Designing a minibinder against a Balneolaceae DUF1499 protein

This site on the DUF1499 domain-containing protein from Balneolaceae mixes oily side chains, exposed loop backbone and charged helices. A binder has to cover nonpolar surface without stranding polar groups away from water. All the structures and binding effects here are computer predictions, not measurements.

Target: MAQNIPNNPLPPCPVTPNCVRTSRNFDVGMDKLFGALSQIFEKEAHSYEVLDPKRIEIHAIYRIPVFGFKDDVDVILEEADGQTTIFIRSASRLGAYDLGVNKRRVNRIFRKLGSRI

Starting 94-residue minibinder: SKLEKLIKKLLESLIPEAFSKYSEKQKEEFIKRAAENGFLLFAYTSPSQEDSVVKKTEKVAKELGAKNVKVSFNYDKKEDVIWVLIDLKKAFNN

This is the structural model for those sequences.
Amino acid sequence: MAQNIPNNPLPPCPVTPNCVRTSRNFDVGMDKLFGALSQIFEKEAHSYEVLDPKRIEIHAIYRIPVFGFKDDVDVILEEADGQTTIFIRSASRLGAYDLGVNKRRVNRIFRKLGSRI
Amino acid sequence: SKLEKLIKKLLESLIPEAFSKYSEKQKEEFIKRAAENGFLLFAYTSPSQEDSVVKKTEKVAKELGAKNVKVSFNYDKKEDVIWVLIDLKKAFNN
Repeated sequence: MAQNIPNNPLPPCPVTPNCVRTSRNFDVGMDKLFGALSQIFEKEAHSYEVLDPKRIEIHAIYRIPVFGFKDDVDVILEEADGQTTIFIRSASRLGAYDLGVNKRRVNRIFRKLGSRI
Repeated sequence: SKLEKLIKKLLESLIPEAFSKYSEKQKEEFIKRAAENGFLLFAYTSPSQEDSVVKKTEKVAKELGAKNVKVSFNYDKKEDVIWVLIDLKKAFNN
């Protein structure tokens, strides 16, 4: 299965444990992985934005229903040799006690990516 | 502070296993941020625990002399968790 890539270009997590920063490699090209990721964000995120014209940097906002607190999900995609690495950071804005929700979200995104490609 | 002691006791009572996995520095930072914000926000994965959360919160609040502690729950379908918000803004004042 995919291995973590040690050179994650996303900012490090702060001291608080409501932040996850990791990566995973998928054996598909960038367009296919981006398409799968976009479908996941369309369904799950409050909003998301592609930050560059080549669609390698994405920022999504997840929102807790009713309570309204926001988490940021930042993604960088890097393609090499027909494979694409997703670098992902999921973090709560308020430093509130998500107690593993950011980690579960990233793991769910990875699982759904694997099933869609 | 009294509010920080309340928060620590609440975390130890309500989510002891999850809270115990944080470093002492992470615990201190969480407690300070919750005191500054005036609330605790955390998630359960088991919906049957709501009554236990309320009872444990009331017990800890009584032990520490806090009076105006409000617990709210909201199911998050997309994350498949129940969010718990414990409002502490008036725990030690009128």

Each design modifies the best binder so far, the incumbent. Replacements are always in the binder.

The first design is F39L, at a strand position where Phe39 rests on target Phe69 and Leu94. Placed in the starting binder, it leaves predicted binding about where it was and is not kept. Leucine retains only Phe69, apparently enough here.

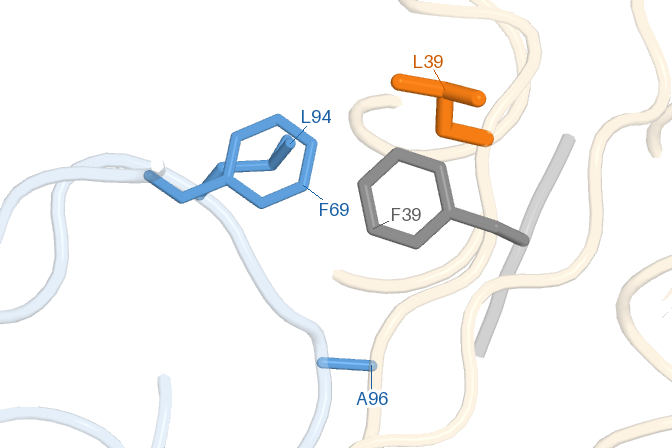
F39L beside target Phe69 and Leu94, with the old side chain gray, the new orange and the target blue. These views use one predicted model apiece and draw its polar contacts as dashes; some don't hold up in repeat predictions, and the text doesn't count them.

Next come F30V and T45G. Helical Phe30 touches target Pro17, Ala96 and Tyr97, while loop residue Thr45 has no steady contact. The pair greatly improves predicted affinity and becomes the incumbent. Val30 gives up Tyr97, Gly45 grazes target Leu99, and binder Tyr22 and Leu41 gain hydrogen bonds to the target's Ala96 backbone. Less bulk may let that loop settle closer, though neither replacement is tested alone.

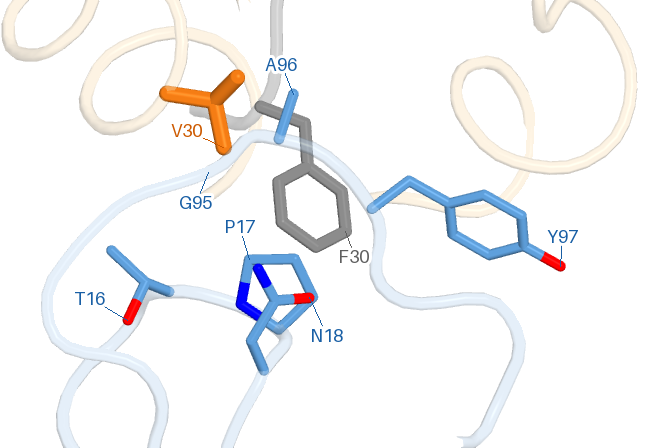
F30V near target Pro17, Ala96 and Tyr97.

A18I and V81M alter helical Ala18, against target Tyr97, and strand residue Val81, against target Leu99 and Val101. Compared with the incumbent, they produce much looser modelled binding. Both keep their partners, but binder Ile15, Leu41 and Trp83 lose contacts, suggesting that the larger side chains crowd the interface.

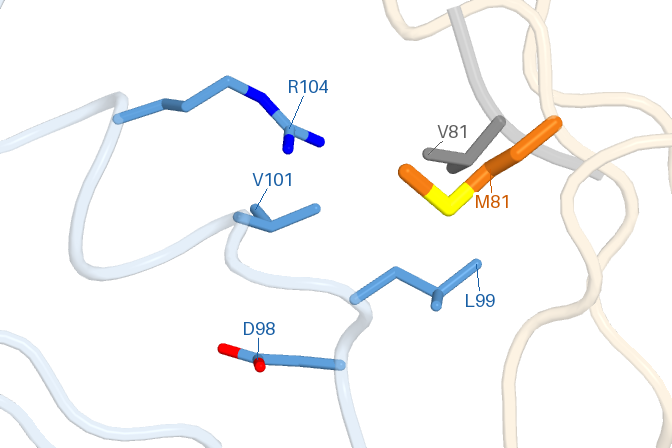
V81M near target Leu99 and Val101.

L41F changes a strand residue that touches target Ile64, Phe69 and Gly95 and hydrogen-bonds to Ala96, backbone to backbone. This variant is a stronger predicted binder and takes over. The ring preserves those contacts and adds target Phe67 and Leu94, probably filling the hydrophobic space between two loops.

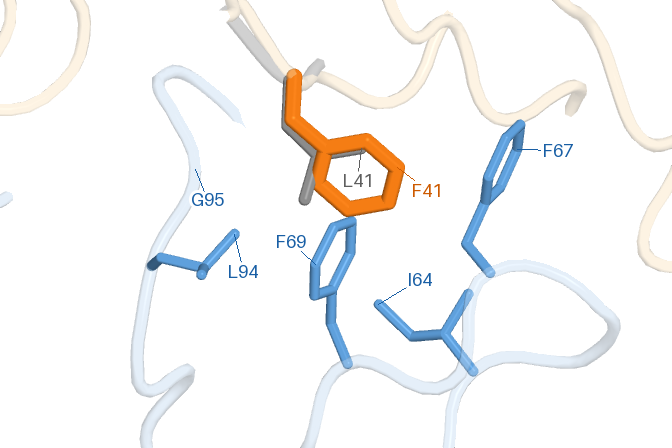
L41F among target Ile64, Phe67, Phe69 and Leu94.

F41V puts a small branched side chain where that ring spans the target loops. With it, the binder is expected to grip far worse. Valine keeps the backbone bond but misses target Ile64, Phe67 and Leu94, presumably for lack of reach.

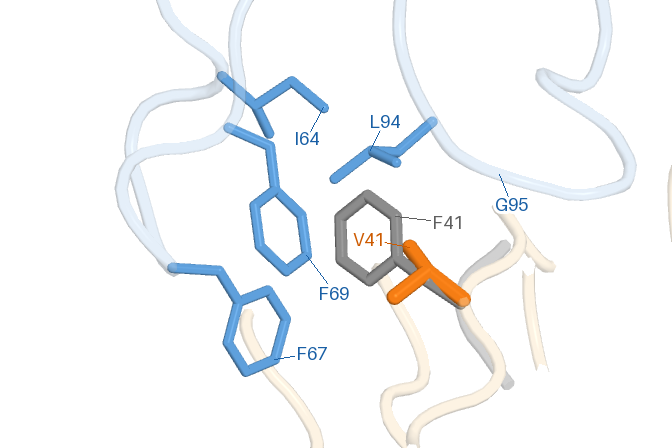
F41V among target Ile64, Phe67, Phe69 and Leu94.

R33Q replaces a helical arginine that only brushes target Thr16. The modelled grip is tighter than before, and the replacement stays. Gln33 lies against target Leu94 and hydrogen-bonds to the Gly95 backbone, so a shorter, neutral amide seems to suit this loop.

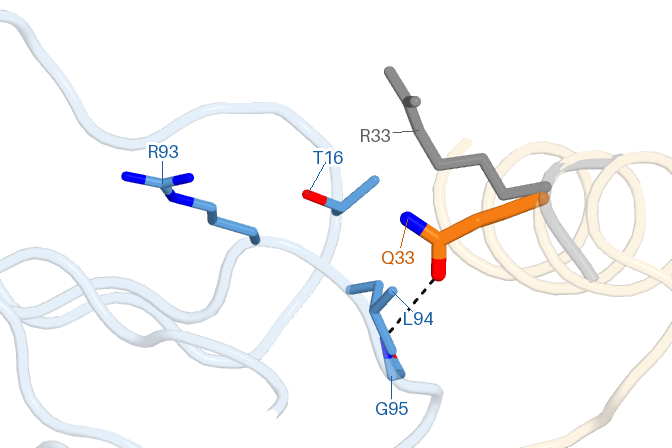
R33Q near target Thr16, Leu94 and Gly95.

Y22L, N37V and F42M arrive together. Loop residue Tyr22 contacts target Pro17 and bonds to Ala96, helical Asn37 skims target Leu94, and strand residue Phe42 meets target Tyr97. Placed in the incumbent, they shift predicted binding very unfavorably. The new residues keep the packing partners, but Leu22 lacks the hydrogen bond and binder Phe41 loses target Leu94. Either loss could contribute.

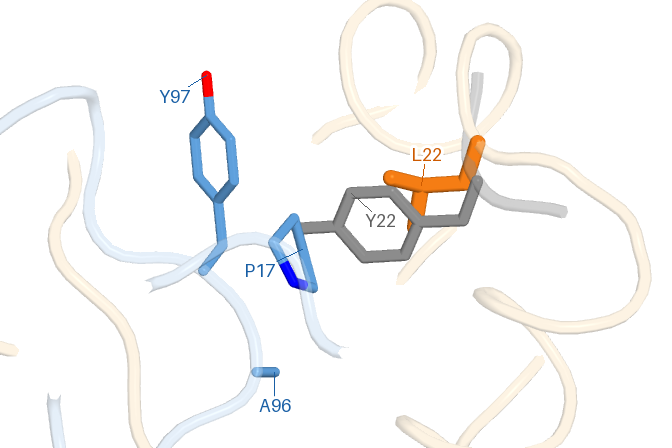
Y22L near target Pro17 and Ala96.

F41L and W83T change Phe41, between the target loops, and strand residue Trp83, which covers target Ile64, Phe67 and Val101. The combination sharply weakens computed affinity. Leu41 loses Ile64 and Phe67, and Thr83 keeps only Phe67, likely leaving the hydrophobic patch poorly covered.

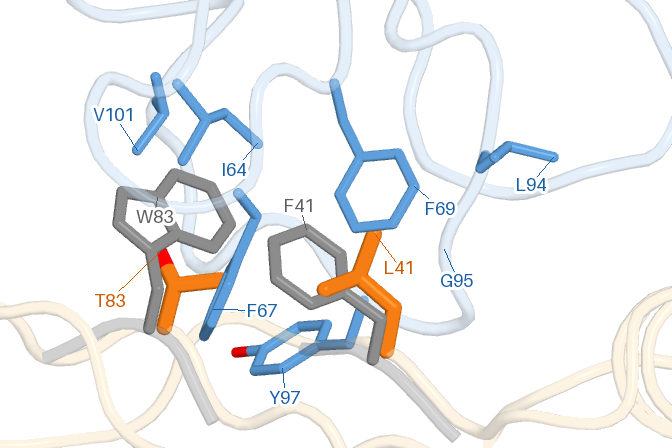
F41L and W83T near target Ile64, Phe67, Phe69 and Val101.

Another design combines F39W, L40Y and K78N. Phe39 sits on target Phe69 and Leu94, neighboring Leu40 hardly reaches target Ala96, and loop residue Lys78 forms a salt bridge with target Glu44. The set produces far looser predicted binding. The model cannot place this binder reliably, so there are no contacts to explain why.

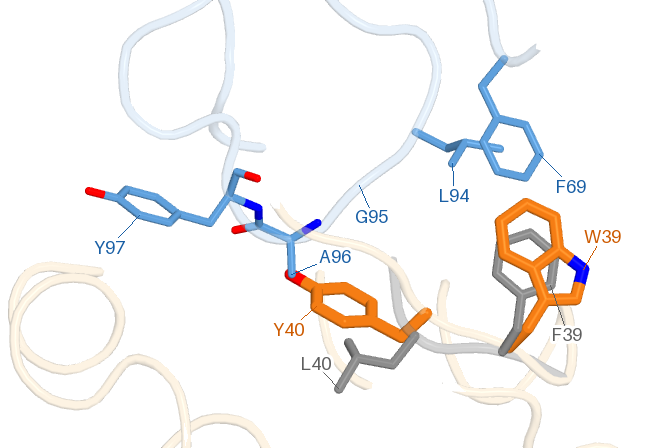
F39W and L40Y, laid onto the incumbent's pose, near target Phe69, Leu94 and Ala96.

F41V returns, now alongside Gln33, replacing the ring that touches target Ile64, Phe67, Phe69 and Leu94. Set against the incumbent, it is a much weaker binder in the model. Of those partners valine holds only Phe69, again suggesting an underfilled space.

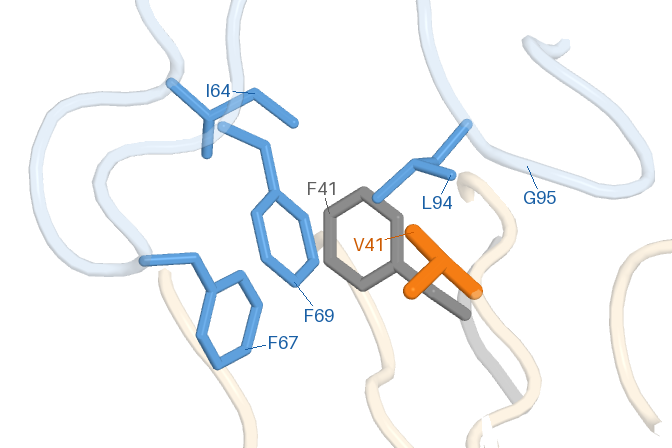
F41V near target Phe67, Phe69 and Gly95.

K25W, F39M and V81M follow. Helical Lys25 leans on target Val15, Phe39 on target Phe69 and Leu94, and Val81 on target Leu99. With these replacements, the binder is predicted to grip much worse. Trp25 finds no steady partner, Met39 loses Leu94, and Met81 adds target Val101. Lost packing may be responsible, although V81M now appears in two unfavorable combinations.

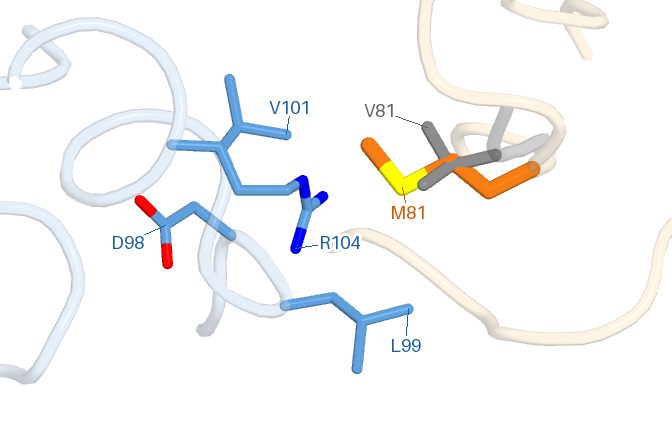
V81M beside target Asp98, Leu99 and Val101.

F41L and K78M exchange the ring between the target loops and the lysine paired with target Glu44. The computed grip is looser than before. Leu41 gives up target Ile64, Phe67 and Leu94, while Met78 lies against target Glu44 and Tyr62. The earlier leucine comparison makes position 41 the likelier cause.

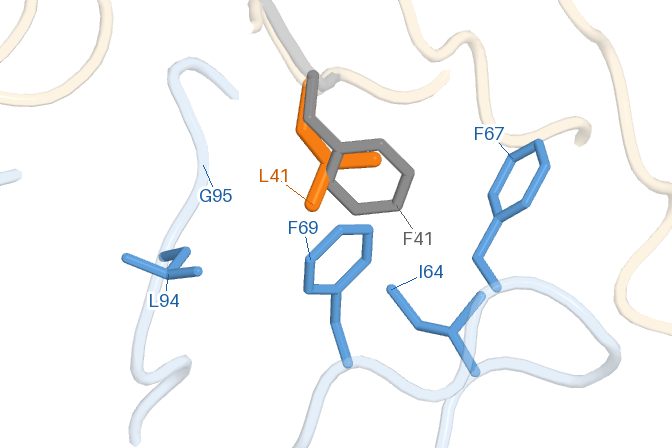
F41L among target Ile64, Phe67, Phe69 and Leu94.

E29A, Y44I and K78M alter helical Glu29 on target Thr16, strand residue Tyr44 at the edge of target Leu99, and the same salt-bridging lysine. Together they shift predicted binding favorably and are carried forward. Ala29 and Ile44 make only glancing contact, Met78 again meets target Glu44 and Tyr62, and binder Glu79 switches a salt bridge from target Arg104 to Arg105. Methionine's packing may compensate for the lost charge pair, but the credit cannot be divided.

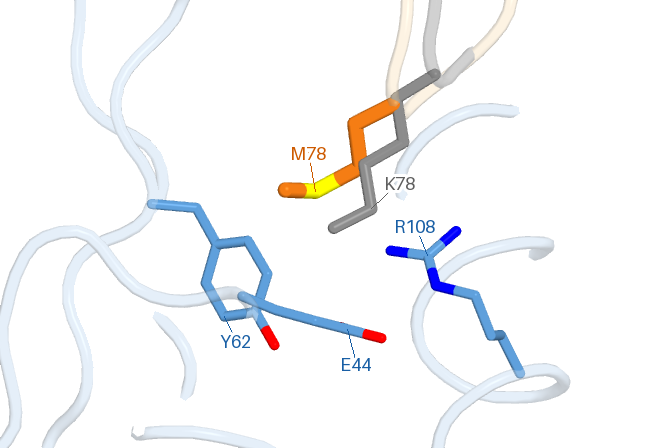
K78M near target Glu44, Tyr62 and Arg108.

F42Q puts an amide in place of the ring lying on target Tyr97. It leaves expected affinity essentially as is, and the incumbent stands. Gln42 still touches Tyr97, so this contact apparently needs no aromatic partner.

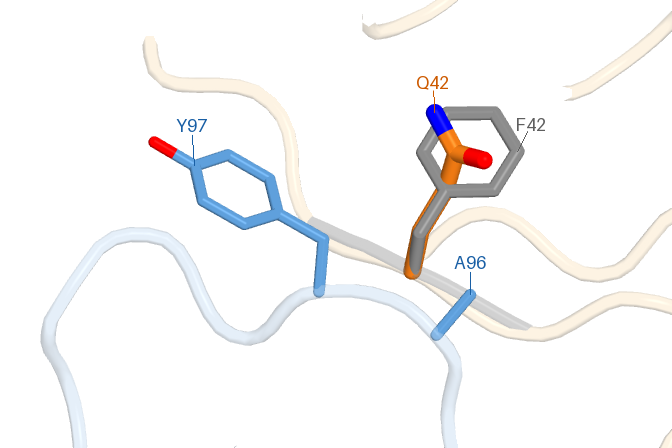
F42Q beside target Ala96 and Tyr97.

Y22F, A29L and N37Q change the tyrosine bonded to target Ala96, an alanine grazing target Val15 and Thr16, and an asparagine grazing target Leu94. They produce looser modelled binding. Phe22 contacts target Pro17 and Tyr97, Leu29 meets Thr16, and Gln37 meets Leu94. However, position 22 loses its hydrogen bond, and binder Gln33 loses both Leu94 and its bond to target Gly95. The added packing seems not to repay those losses.

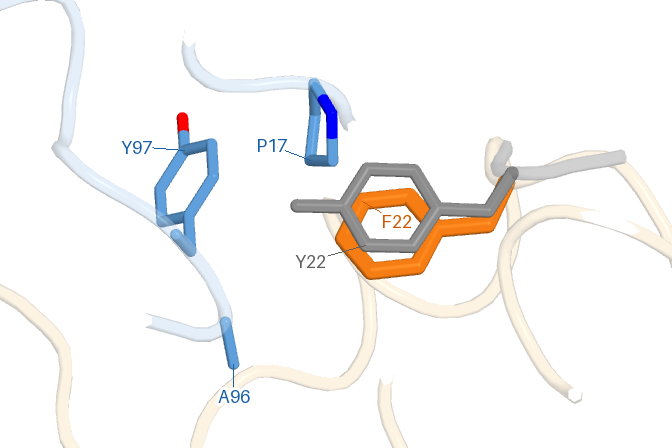
Y22F near target Pro17, Ala96 and Tyr97.

Y22L now comes alone, replacing the tyrosine that engages target Pro17 and Ala96. The variant is a weaker predicted binder. Leucine keeps Pro17 but has no hydroxyl to offer the Ala96 backbone, which supports a role for that hydrogen bond.

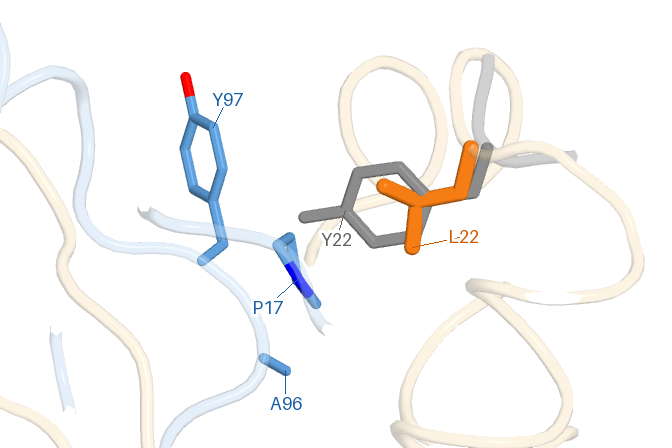
Y22L beside target Pro17, Ala96 and Tyr97.

Q26I, Q33I and F41I replace helical Gln26 on target Val15, Gln33 bonded to the backbone of target Arg93 and Gly95, and Phe41 between the target loops. With them, the binder is expected to grip far worse. Ile26 adds target Pro17, but Ile33 cannot make those bonds and Ile41 loses target Ile64, Phe67 and Gly95. Both polar and nonpolar losses plausibly matter.

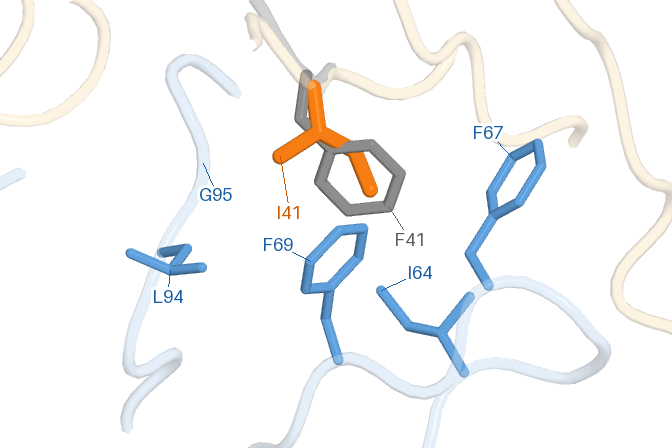
F41I among target Ile64, Phe67, Phe69 and Leu94.

The best design carries F30V, T45G, L41F, R33Q, E29A, Y44I and K78M, and is predicted to bind far better than the start.

Its sequence: SKLEKLIKKLLESLIPEAFSKYSEKQKEAVIKQAAENGFLFFAIGSPSQEDSVVKKTEKVAKELGAKNVKVSFNYDKMEDVIWVLIDLKKAFNN

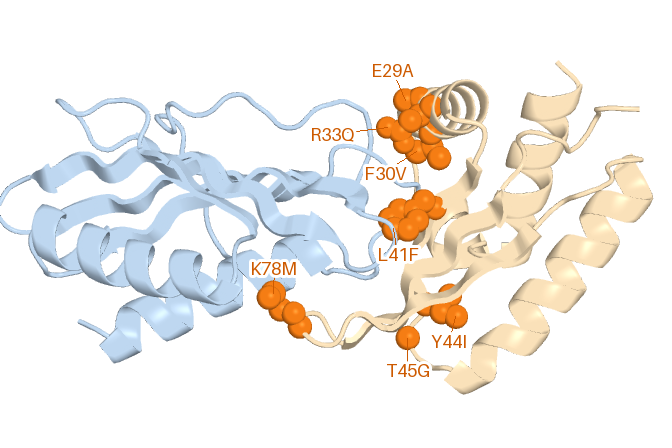
The final complex, with the target pale blue, the binder pale orange and side chains that differ from the start as orange spheres.

The predictions favor broad hydrophobic coverage of target Ile64, Phe67, Phe69 and Leu94. The clearest preference is phenylalanine at binder position 41, supported by Phe39, Trp83 and Leu85. They also favor hydrogen bonds to the target backbone from Arg93 to Tyr97, supplied by the binder's Tyr22 and Gln33 side chains and its backbone at 41 and 43. Elsewhere, binder Met78 rests on target Tyr62, and binder Glu79 pairs with target Arg105 and Arg108.

Small residues at binder positions 30 and 45 are favored as a pair, while leucine at 39 and glutamine at 42 are each tolerated. The predictions argue against a smaller aliphatic residue at 41, against losing the hydrogen-bonding groups at 22 and 33 and, less certainly because those replacements come only in combinations, against extra bulk at 18 and 81.